The target was a DUF2007 domain-containing protein from Eubacteriales.

Target sequence: MTQYCNRCCLPFDGECCPVCGRKNAKQIGPNDLCFLTEKEQLWSGMLADVLNQQKIPFVQKNVFGAGMAMKIGLMNERIRFYVFYGHLAEAKMIVDELFSPLSEE

Starting nanobody (both chains numbered sequentially): QVQLVESGGGLVRPGGSLRLSCAASGSTSVLVEMGWYRQAPGKQRELVARINFIGETEYADSVKGRFTISRDNAKNAVYLQMNSLKPEDTAVYYCNARLLGNPGQQYWGQGTQVTVSS

Here is the predicted structure of the unmutated complex.
């Protein structure tokens, strides 16, 4: 059965969360909020627009990062996206399709 | 169902410029990749330029430096700015798109004629 770590917002299989090591995870339900992806601020607006268009509810959270990202020079802001587990598979497919590089064919 | 409609083709002298436009109808579609292909009489259809959702581009070697592809996500449109046109650019130009959720399916426009002649 797929478990849920509420500290890491992750579904996992097995006895312990692979990120934090907690053993007393609950069985995952469709309304458990799951980490989807983390994007630089440049891409986060585009992803949010697509998730809204596809009618997938999501939560955004700002996370301060290290280093330079979008030529701002001083601050690197990254946005974490979370979706309910019931939407996670669909949302992952959307992210994969949107951010896949051009093929070299 | 999405429909792609090209415009901007025509007759131009060598060295001239044209701008092709392609708009997608079917208002809720997310275009993951868009592009322009061309087919001259007696030749196979060939890639001219393509652009993905994040703005990465690819150009055929024969058009690099002369053509520029761009997209407008708000209008679901893709453009091809063609500068320094040569007679060898004469072809029917087709818009192409791949939609979110349809990974193996490509959509094609009806084509617009570009003729470069003295």
């Amino acid at each position: 059965m797929t478990q849920y770590c509420n500290r890491c917002c992750l579904p996992f299989d097995g006895e312990c969360c692979p990120v934090c090591g907690r053993k007393n995870a609950k069985q995952i339900g469709p309304n458990d909020l799951c980490f989807l992806t983390e994007k630089e601020q440049l891409w986060s607006g585009m992803l949010a627009d697509v998730l809204n268009q596809q009618k997938i509810p999501f939560v955004q959270k700002n996370v301060f990062g290290a280093g330079m990202a979008m030529k701002i020079g001083l601050m690197n802001e990254r946005i974490r996206f979370y979706v309910f587990y019931g939407h996670l598979a669909e949302a992952k497919m959307i992210v994969d399709e949107l951010f896949s590089p051009l093929s070299e064919e | 169902q999405v429909q792609l409609v090209e415009s901007g083709g025509g007759l131009v002298r060598p060295g001239g410029s044209l701008r092709l436009s392609c708009a997608a109808s079917g208002s809720t579609s997310v275009l993951v990749e868009m592009g322009w292909y061309r087919q001259a009489p007696g030749k196979q259809r060939e890639l001219v330029a393509r652009i993905n959702f994040i703005g990465e581009t690819e150009y055929a070697d024969s058009v690099k430096g002369r053509f520029t592809i761009s997209r407008d996500n708000a209008k679901n449109a893709v453009y091809l700015q063609m500068n320094s046109l040569k007679p060898e650019d004469t072809a029917v130009y087709y818009c192409n798109a791949r939609l979110l959720g349809n990974p193996g399916q490509q959509y094609w426009g009806q084509g617009t004629q570009v003729t470069v002649s003295s």

All structures and outcomes below were computed rather than measured, and real binding may differ.

The first mutant, F53S in the nanobody's CDR2, was a poorer predicted binder than the starting design, which remained the template (the best design so far). F53 had lain against the target's helical residues M46, V50 and L98, and with serine there the complex could not be modelled reliably. A small polar side chain probably could not cover this hydrophobic patch.

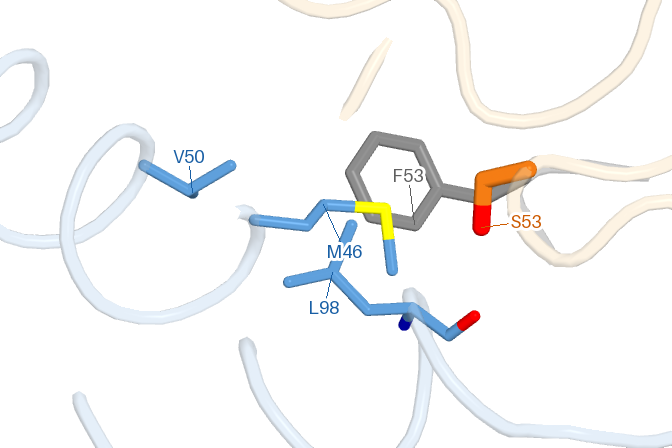
F53S beside target M46, V50 and L98, with the old side chain gray, the new one orange and target residues blue. These views use one predicted model apiece and draw its polar contacts as dashes; the text goes by what most predictions agree on, which may be fewer bonds.

G101K+N102Q, in CDR3, came out ahead in the prediction and became the template. K101 kept the glycine's backbone hydrogen bond to target E97, and added a salt bridge to E90, a hydrogen bond to Q54 and packing against I94. Q102, like the asparagine, only grazed target E97, while binder R50 lost its hydrogen bond to target S103. The contacts pointed to the long, positive lysine, although neither substitution was tested alone.

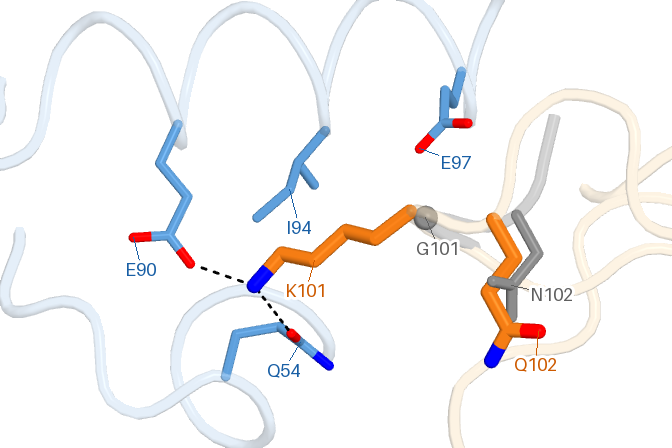
G101K+N102Q with target Q54, E90, I94 and E97.

With R50L in CDR2, computed binding went down. The arginine had rested on target L102, whereas leucine made only marginal contact with L102, S103 and E105. Binder E33 gained hydrogen bonds to target S103, but binder E56 lost its hold on L102. Arginine's reach, and perhaps its charge between these binder glutamates, seemed to help secure the target's C-terminal tail.

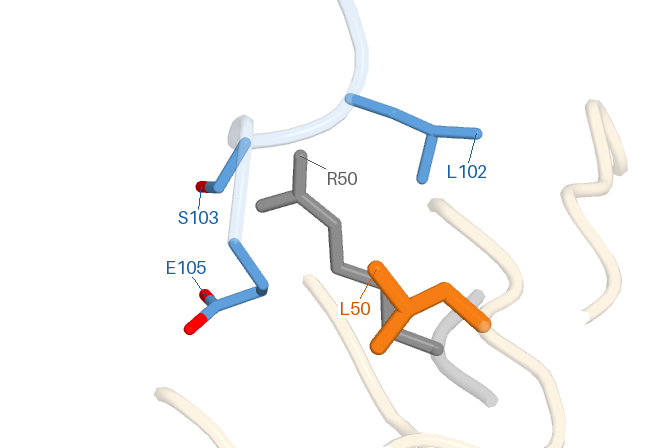
R50L with target L102, S103 and E105.

L100K in CDR3 was expected to reduce affinity sharply. The leucine had nestled among target Q54, I94 and E97, and the lysine mutant gave no dependable binding arrangement. Despite the acidic residue nearby, the site appeared to need a nonpolar side chain.

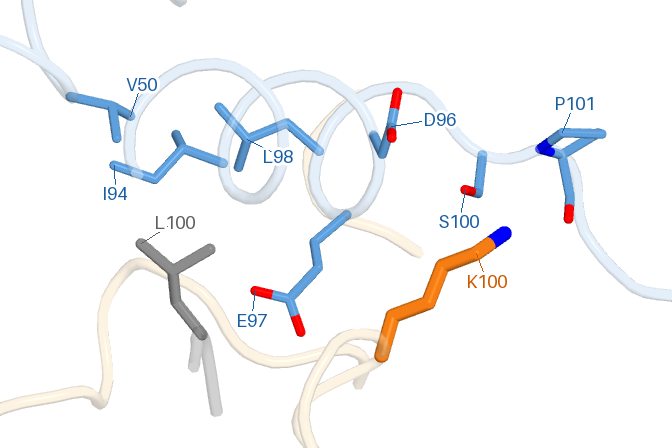
L100K laid onto the template's pose, near target V50, I94, E97 and L98.

R50E+N52R+E56L+L100D came out far behind, and the model could not place it with confidence. In the template, binder R50, N52 and E56 all touched target L102, with N52 and E56 also hydrogen-bonding to the backbone of S100 and L102, respectively. The mutant replaced that whole group and put a negative charge at position 100, near target E97. Any of these changes could have been responsible.

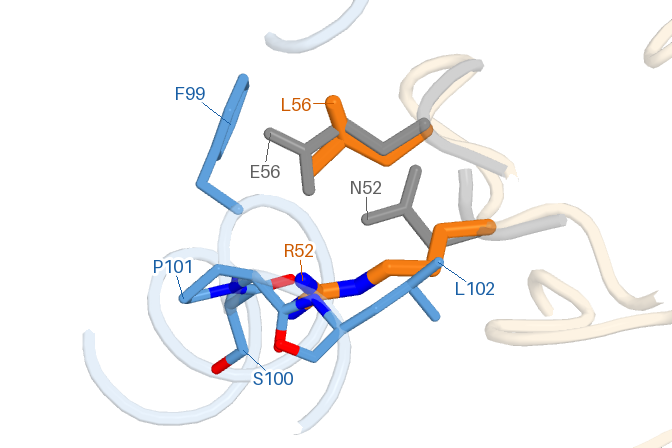
N52R and E56L laid onto the template's pose, near target F99, S100, P101 and L102.

E33T in CDR1 gave a better predicted binder and was carried forward. The glutamate had only brushed target L102, whereas threonine packed against target E105 and hydrogen-bonded to it. Binder R98 also gained a salt bridge to E105, R50 a hydrogen bond to the backbone of target L102, and L100 a contact with target L98. Removing a negative charge plausibly let the acidic tail settle closer.

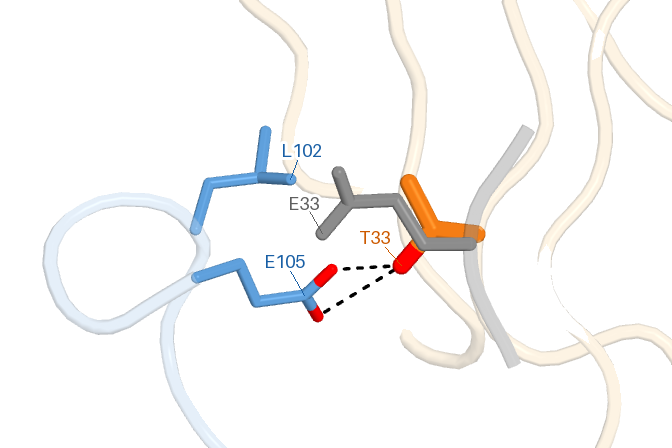
E33T with target L102 and E105.

Computed binding fell steeply with N52D in CDR2. Aspartate still touched target L102 but lacked the asparagine's hydrogen bond to the S100 backbone. Binder E56 lost its contacts with L102, and binder L100 its contact with target L98. Because the two side chains are almost the same shape, the likely causes were the missing amide donor and the added negative charge.

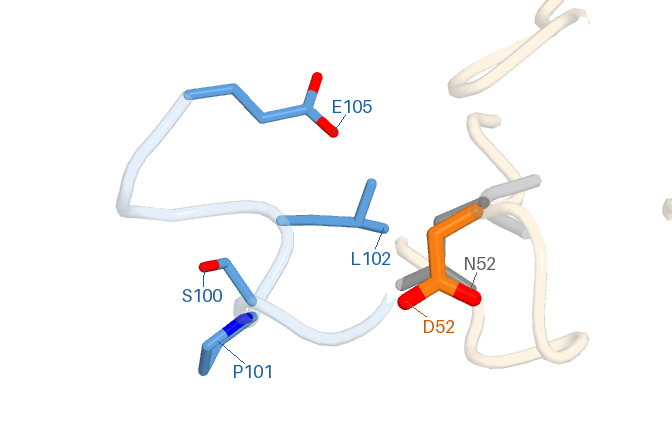
N52D with target S100, P101, L102 and E105.

F53Y+T57V+L99M+L100I was about level with the template in the prediction and was not retained. Y53 covered target M46, V50 and L98 as phenylalanine had. I100 kept the contacts with target I94, E97 and L98 but not Q54, which gained a hydrogen bond from binder S29. V57 stayed at the margin, and M99 made no lasting contact. Conservative changes at positions 53 and 100 thus appeared tolerable, at least in this combination.

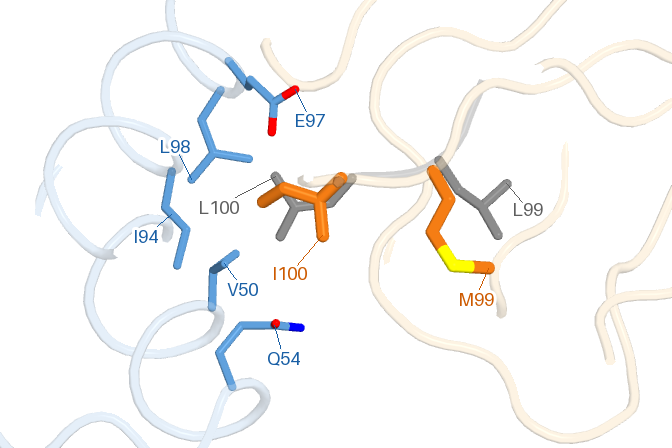
L100I and L99M with target V50, Q54, I94, E97 and L98.

T28G+L31P+I54P+Q106H was superior by the score and became the template. In CDR2, P54 preserved the isoleucine's packing on target W43 and F99 and added a backbone hydrogen bond to W43, while neighbouring F53 now reached F99 too. G28 kept the backbone hydrogen bond to target Q53, and positions 31 and 106 had no steady contact before or after. Proline may have held CDR2 in a better-fitting shape, but its contribution was not isolated.

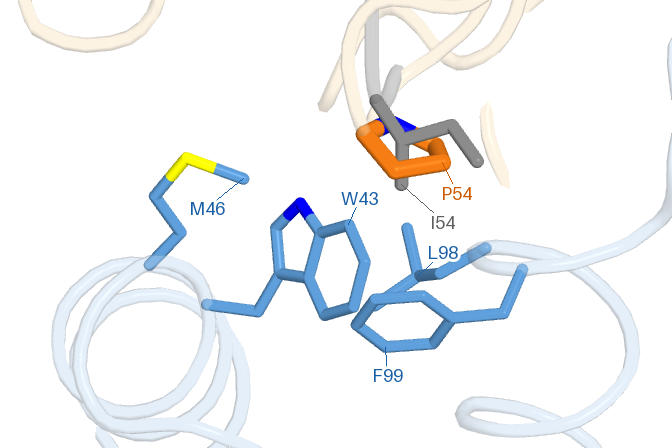
I54P with target W43, M46, L98 and F99.

L100F was a much poorer predicted binder. The ring touched target Q54, I94 and E97 but lost the leucine's contact with L98. Binder V32, F53 and K101 also came away from target L98, F99 and I94, respectively. Hydrophobicity alone was apparently insufficient, and the bulky ring may have wedged the surfaces apart.

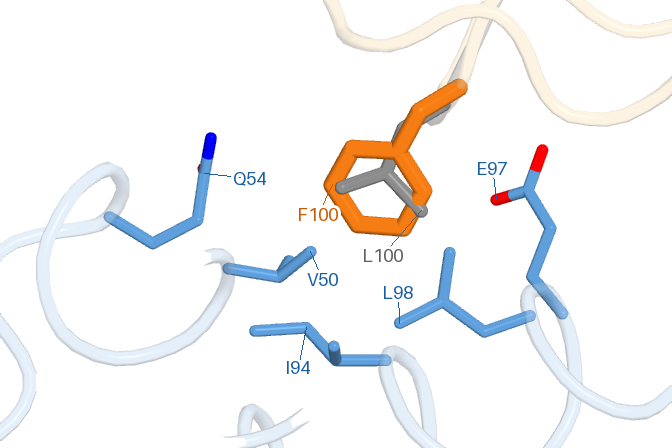
L100F with target V50, Q54, I94, E97 and L98.

For V30R+L99Y, computed binding dropped greatly. In CDR1, R30 kept the valine's contact with target V50 and added a salt bridge to D49, while Y99, like the leucine, hardly met target E97. Binder R50 gained a salt bridge to target E105, and framework N73 a contact with target M46. These gains did not explain the result, and showed that extra salt bridges need not improve a prediction.

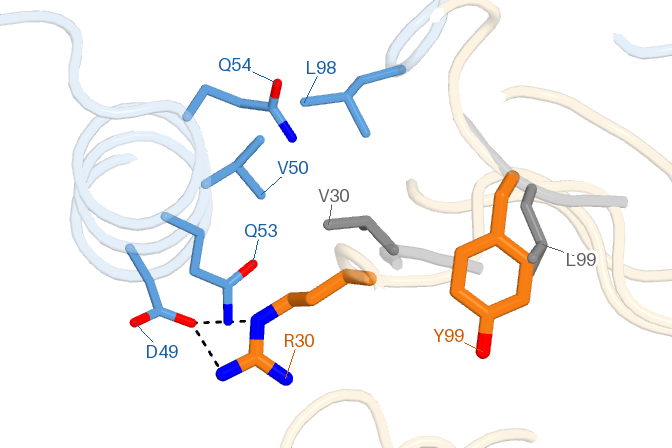
V30R+L99Y with target D49, V50, Q53, Q54 and L98.

G28S+S29A+T33I+T57Y left expected affinity essentially unchanged, so the template stood. S28 lost the backbone hydrogen bond to target Q53, and I33 traded the hydrogen bond to target E105 for packing on L102 and E105. A29 and Y57 remained peripheral, and binder N73 picked up a contact with target M46. The changes were either individually minor or offset one another.

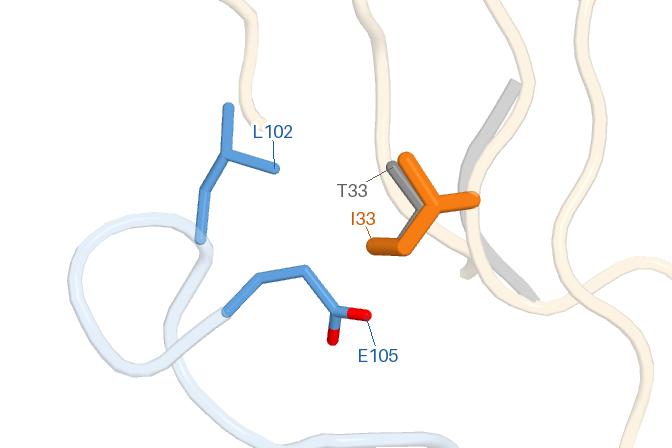
T33I with target L102 and E105.

N52W+F53S was far inferior by the score and yielded no trustworthy complex. It removed both the amide that bonded to the target's S100 backbone and the ring that covered M46, V50, L98 and F99. F53S had already been unfavorable alone, so the effect of tryptophan could not be separated.

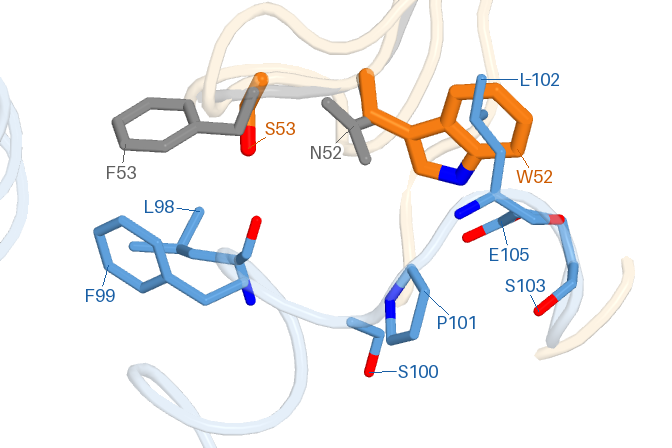
N52W+F53S laid onto the template's pose, near target L98, F99, S100, P101 and L102.

G28R+N52L+F53L+K101N also came out far behind, with no well-defined docking. Leucine at 52 could not supply the side-chain hydrogen bond to target S100, leucine at 53 offered less surface than the ring, and asparagine at 101 could not form a salt bridge with target E90. Position 28, which had bonded to target Q53 through its backbone, gained a bulky side chain. No single cause could be assigned.

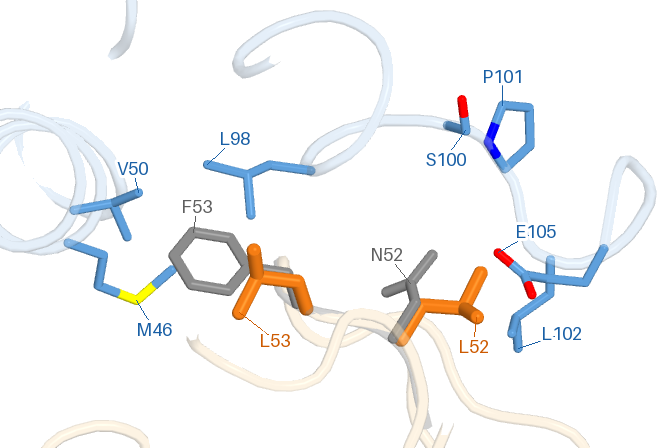
F53L and N52L laid onto the template's pose, near target M46, V50, L98, S100 and L102.

L100R was expected to reduce affinity severely. Arginine formed a salt bridge with target E97 but gave up the leucine's packing on Q54, I94 and L98. Binder K101 lost its bonds to target Q54 and E90, and V32 its contact with L98. As with lysine, a positive charge seemed a poor exchange for a close nonpolar fit.

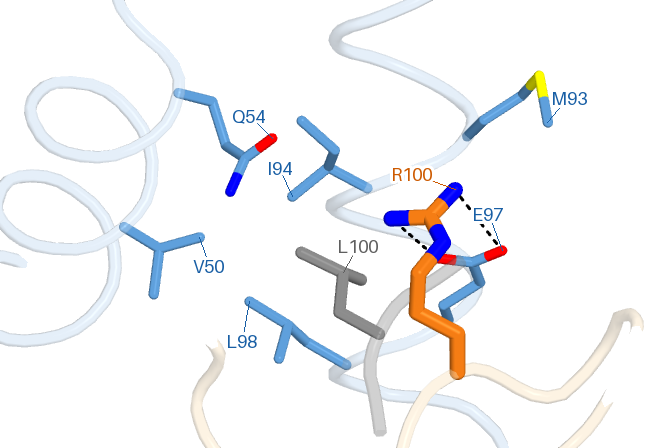
L100R with target V50, Q54, I94, E97 and L98.

E56P in CDR2 fell well behind in the prediction. Proline still touched target L102 but lost the glutamate's hydrogen bond to its backbone. Binder T33 no longer bonded to target E105, and V32 and F53 lost contact with L98 and F99, respectively. Such widespread losses suggested that proline had altered the loop's shape as well as removing a bond.

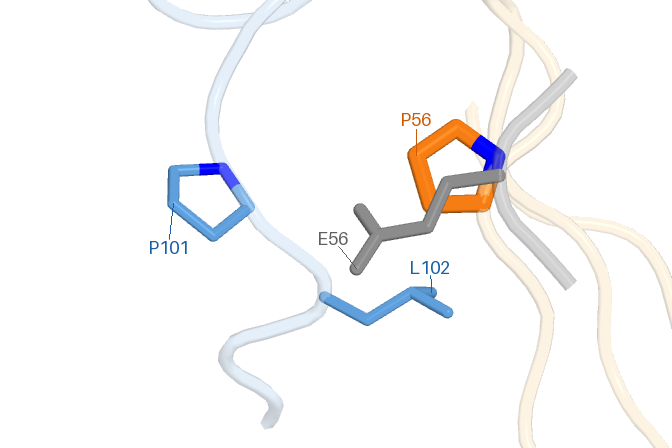
E56P with target P101 and L102.

T33I alone made no appreciable difference to computed binding and was not adopted. Isoleucine packed on target L102 and E105 in place of threonine's hydrogen bond to E105. That bond therefore looked replaceable, consistent with the earlier gain at this position coming largely from removal of the glutamate.

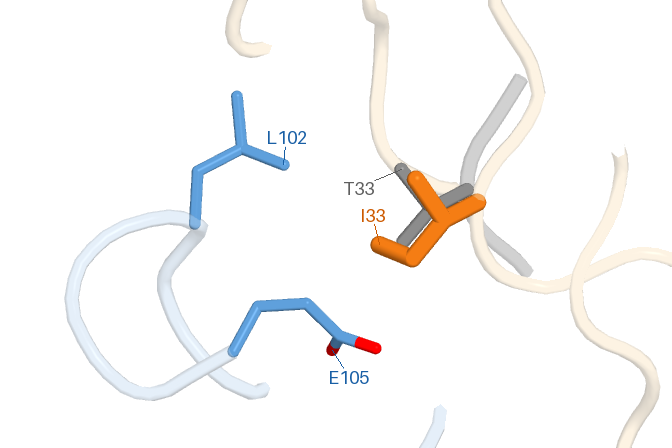
T33I with target L102 and E105.

The best design overall carried T28G+L31P+E33T+I54P+G101K+N102Q+Q106H. It came out far ahead of the starting nanobody in the prediction, with a confidently modelled interface.

Final sequence: QVQLVESGGGLVRPGGSLRLSCAASGSGSVPVTMGWYRQAPGKQRELVARINFPGETEYADSVKGRFTISRDNAKNAVYLQMNSLKPEDTAVYYCNARLLKQPGQHYWGQGTQVTVSS

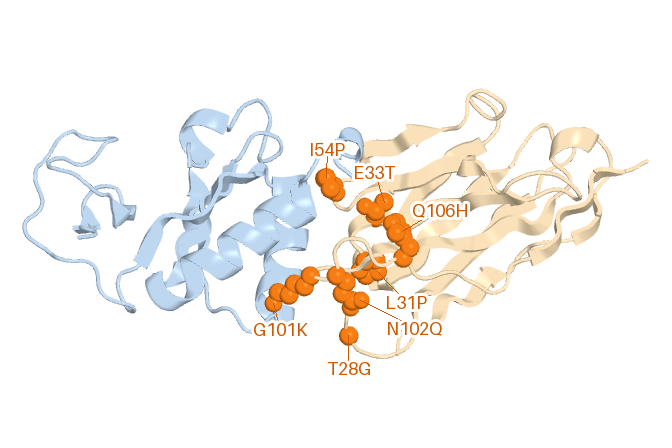
The final complex, with the target pale blue, the binder pale orange and side chains that differ from the start as orange spheres.

Against the target's helices, the predictions favored an aromatic residue at binder position 53, covering M46, V50, L98 and F99, and a branched aliphatic residue at 100, fitting against I94, E97 and L98. Phenylalanine and leucine served best or as well as any alternative, with tyrosine and isoleucine tolerated in a combined mutant. Proline at 54, against target W43 and F99, and lysine at 101, reaching target E90, both belonged to improved designs, though neither was tested alone.

Along the target's tail, the predictions favored N52 and E56 for hydrogen bonds to the backbone, R50 against target L102, and an uncharged threonine or isoleucine at 33, near target E105, which also paired with binder R98. They disfavored serine at 53, charged or aromatic residues at 100, acidic residues at 33 and 52, leucine at 50 and proline at 56. New salt bridges did not compensate for lost packing in the modelled interface.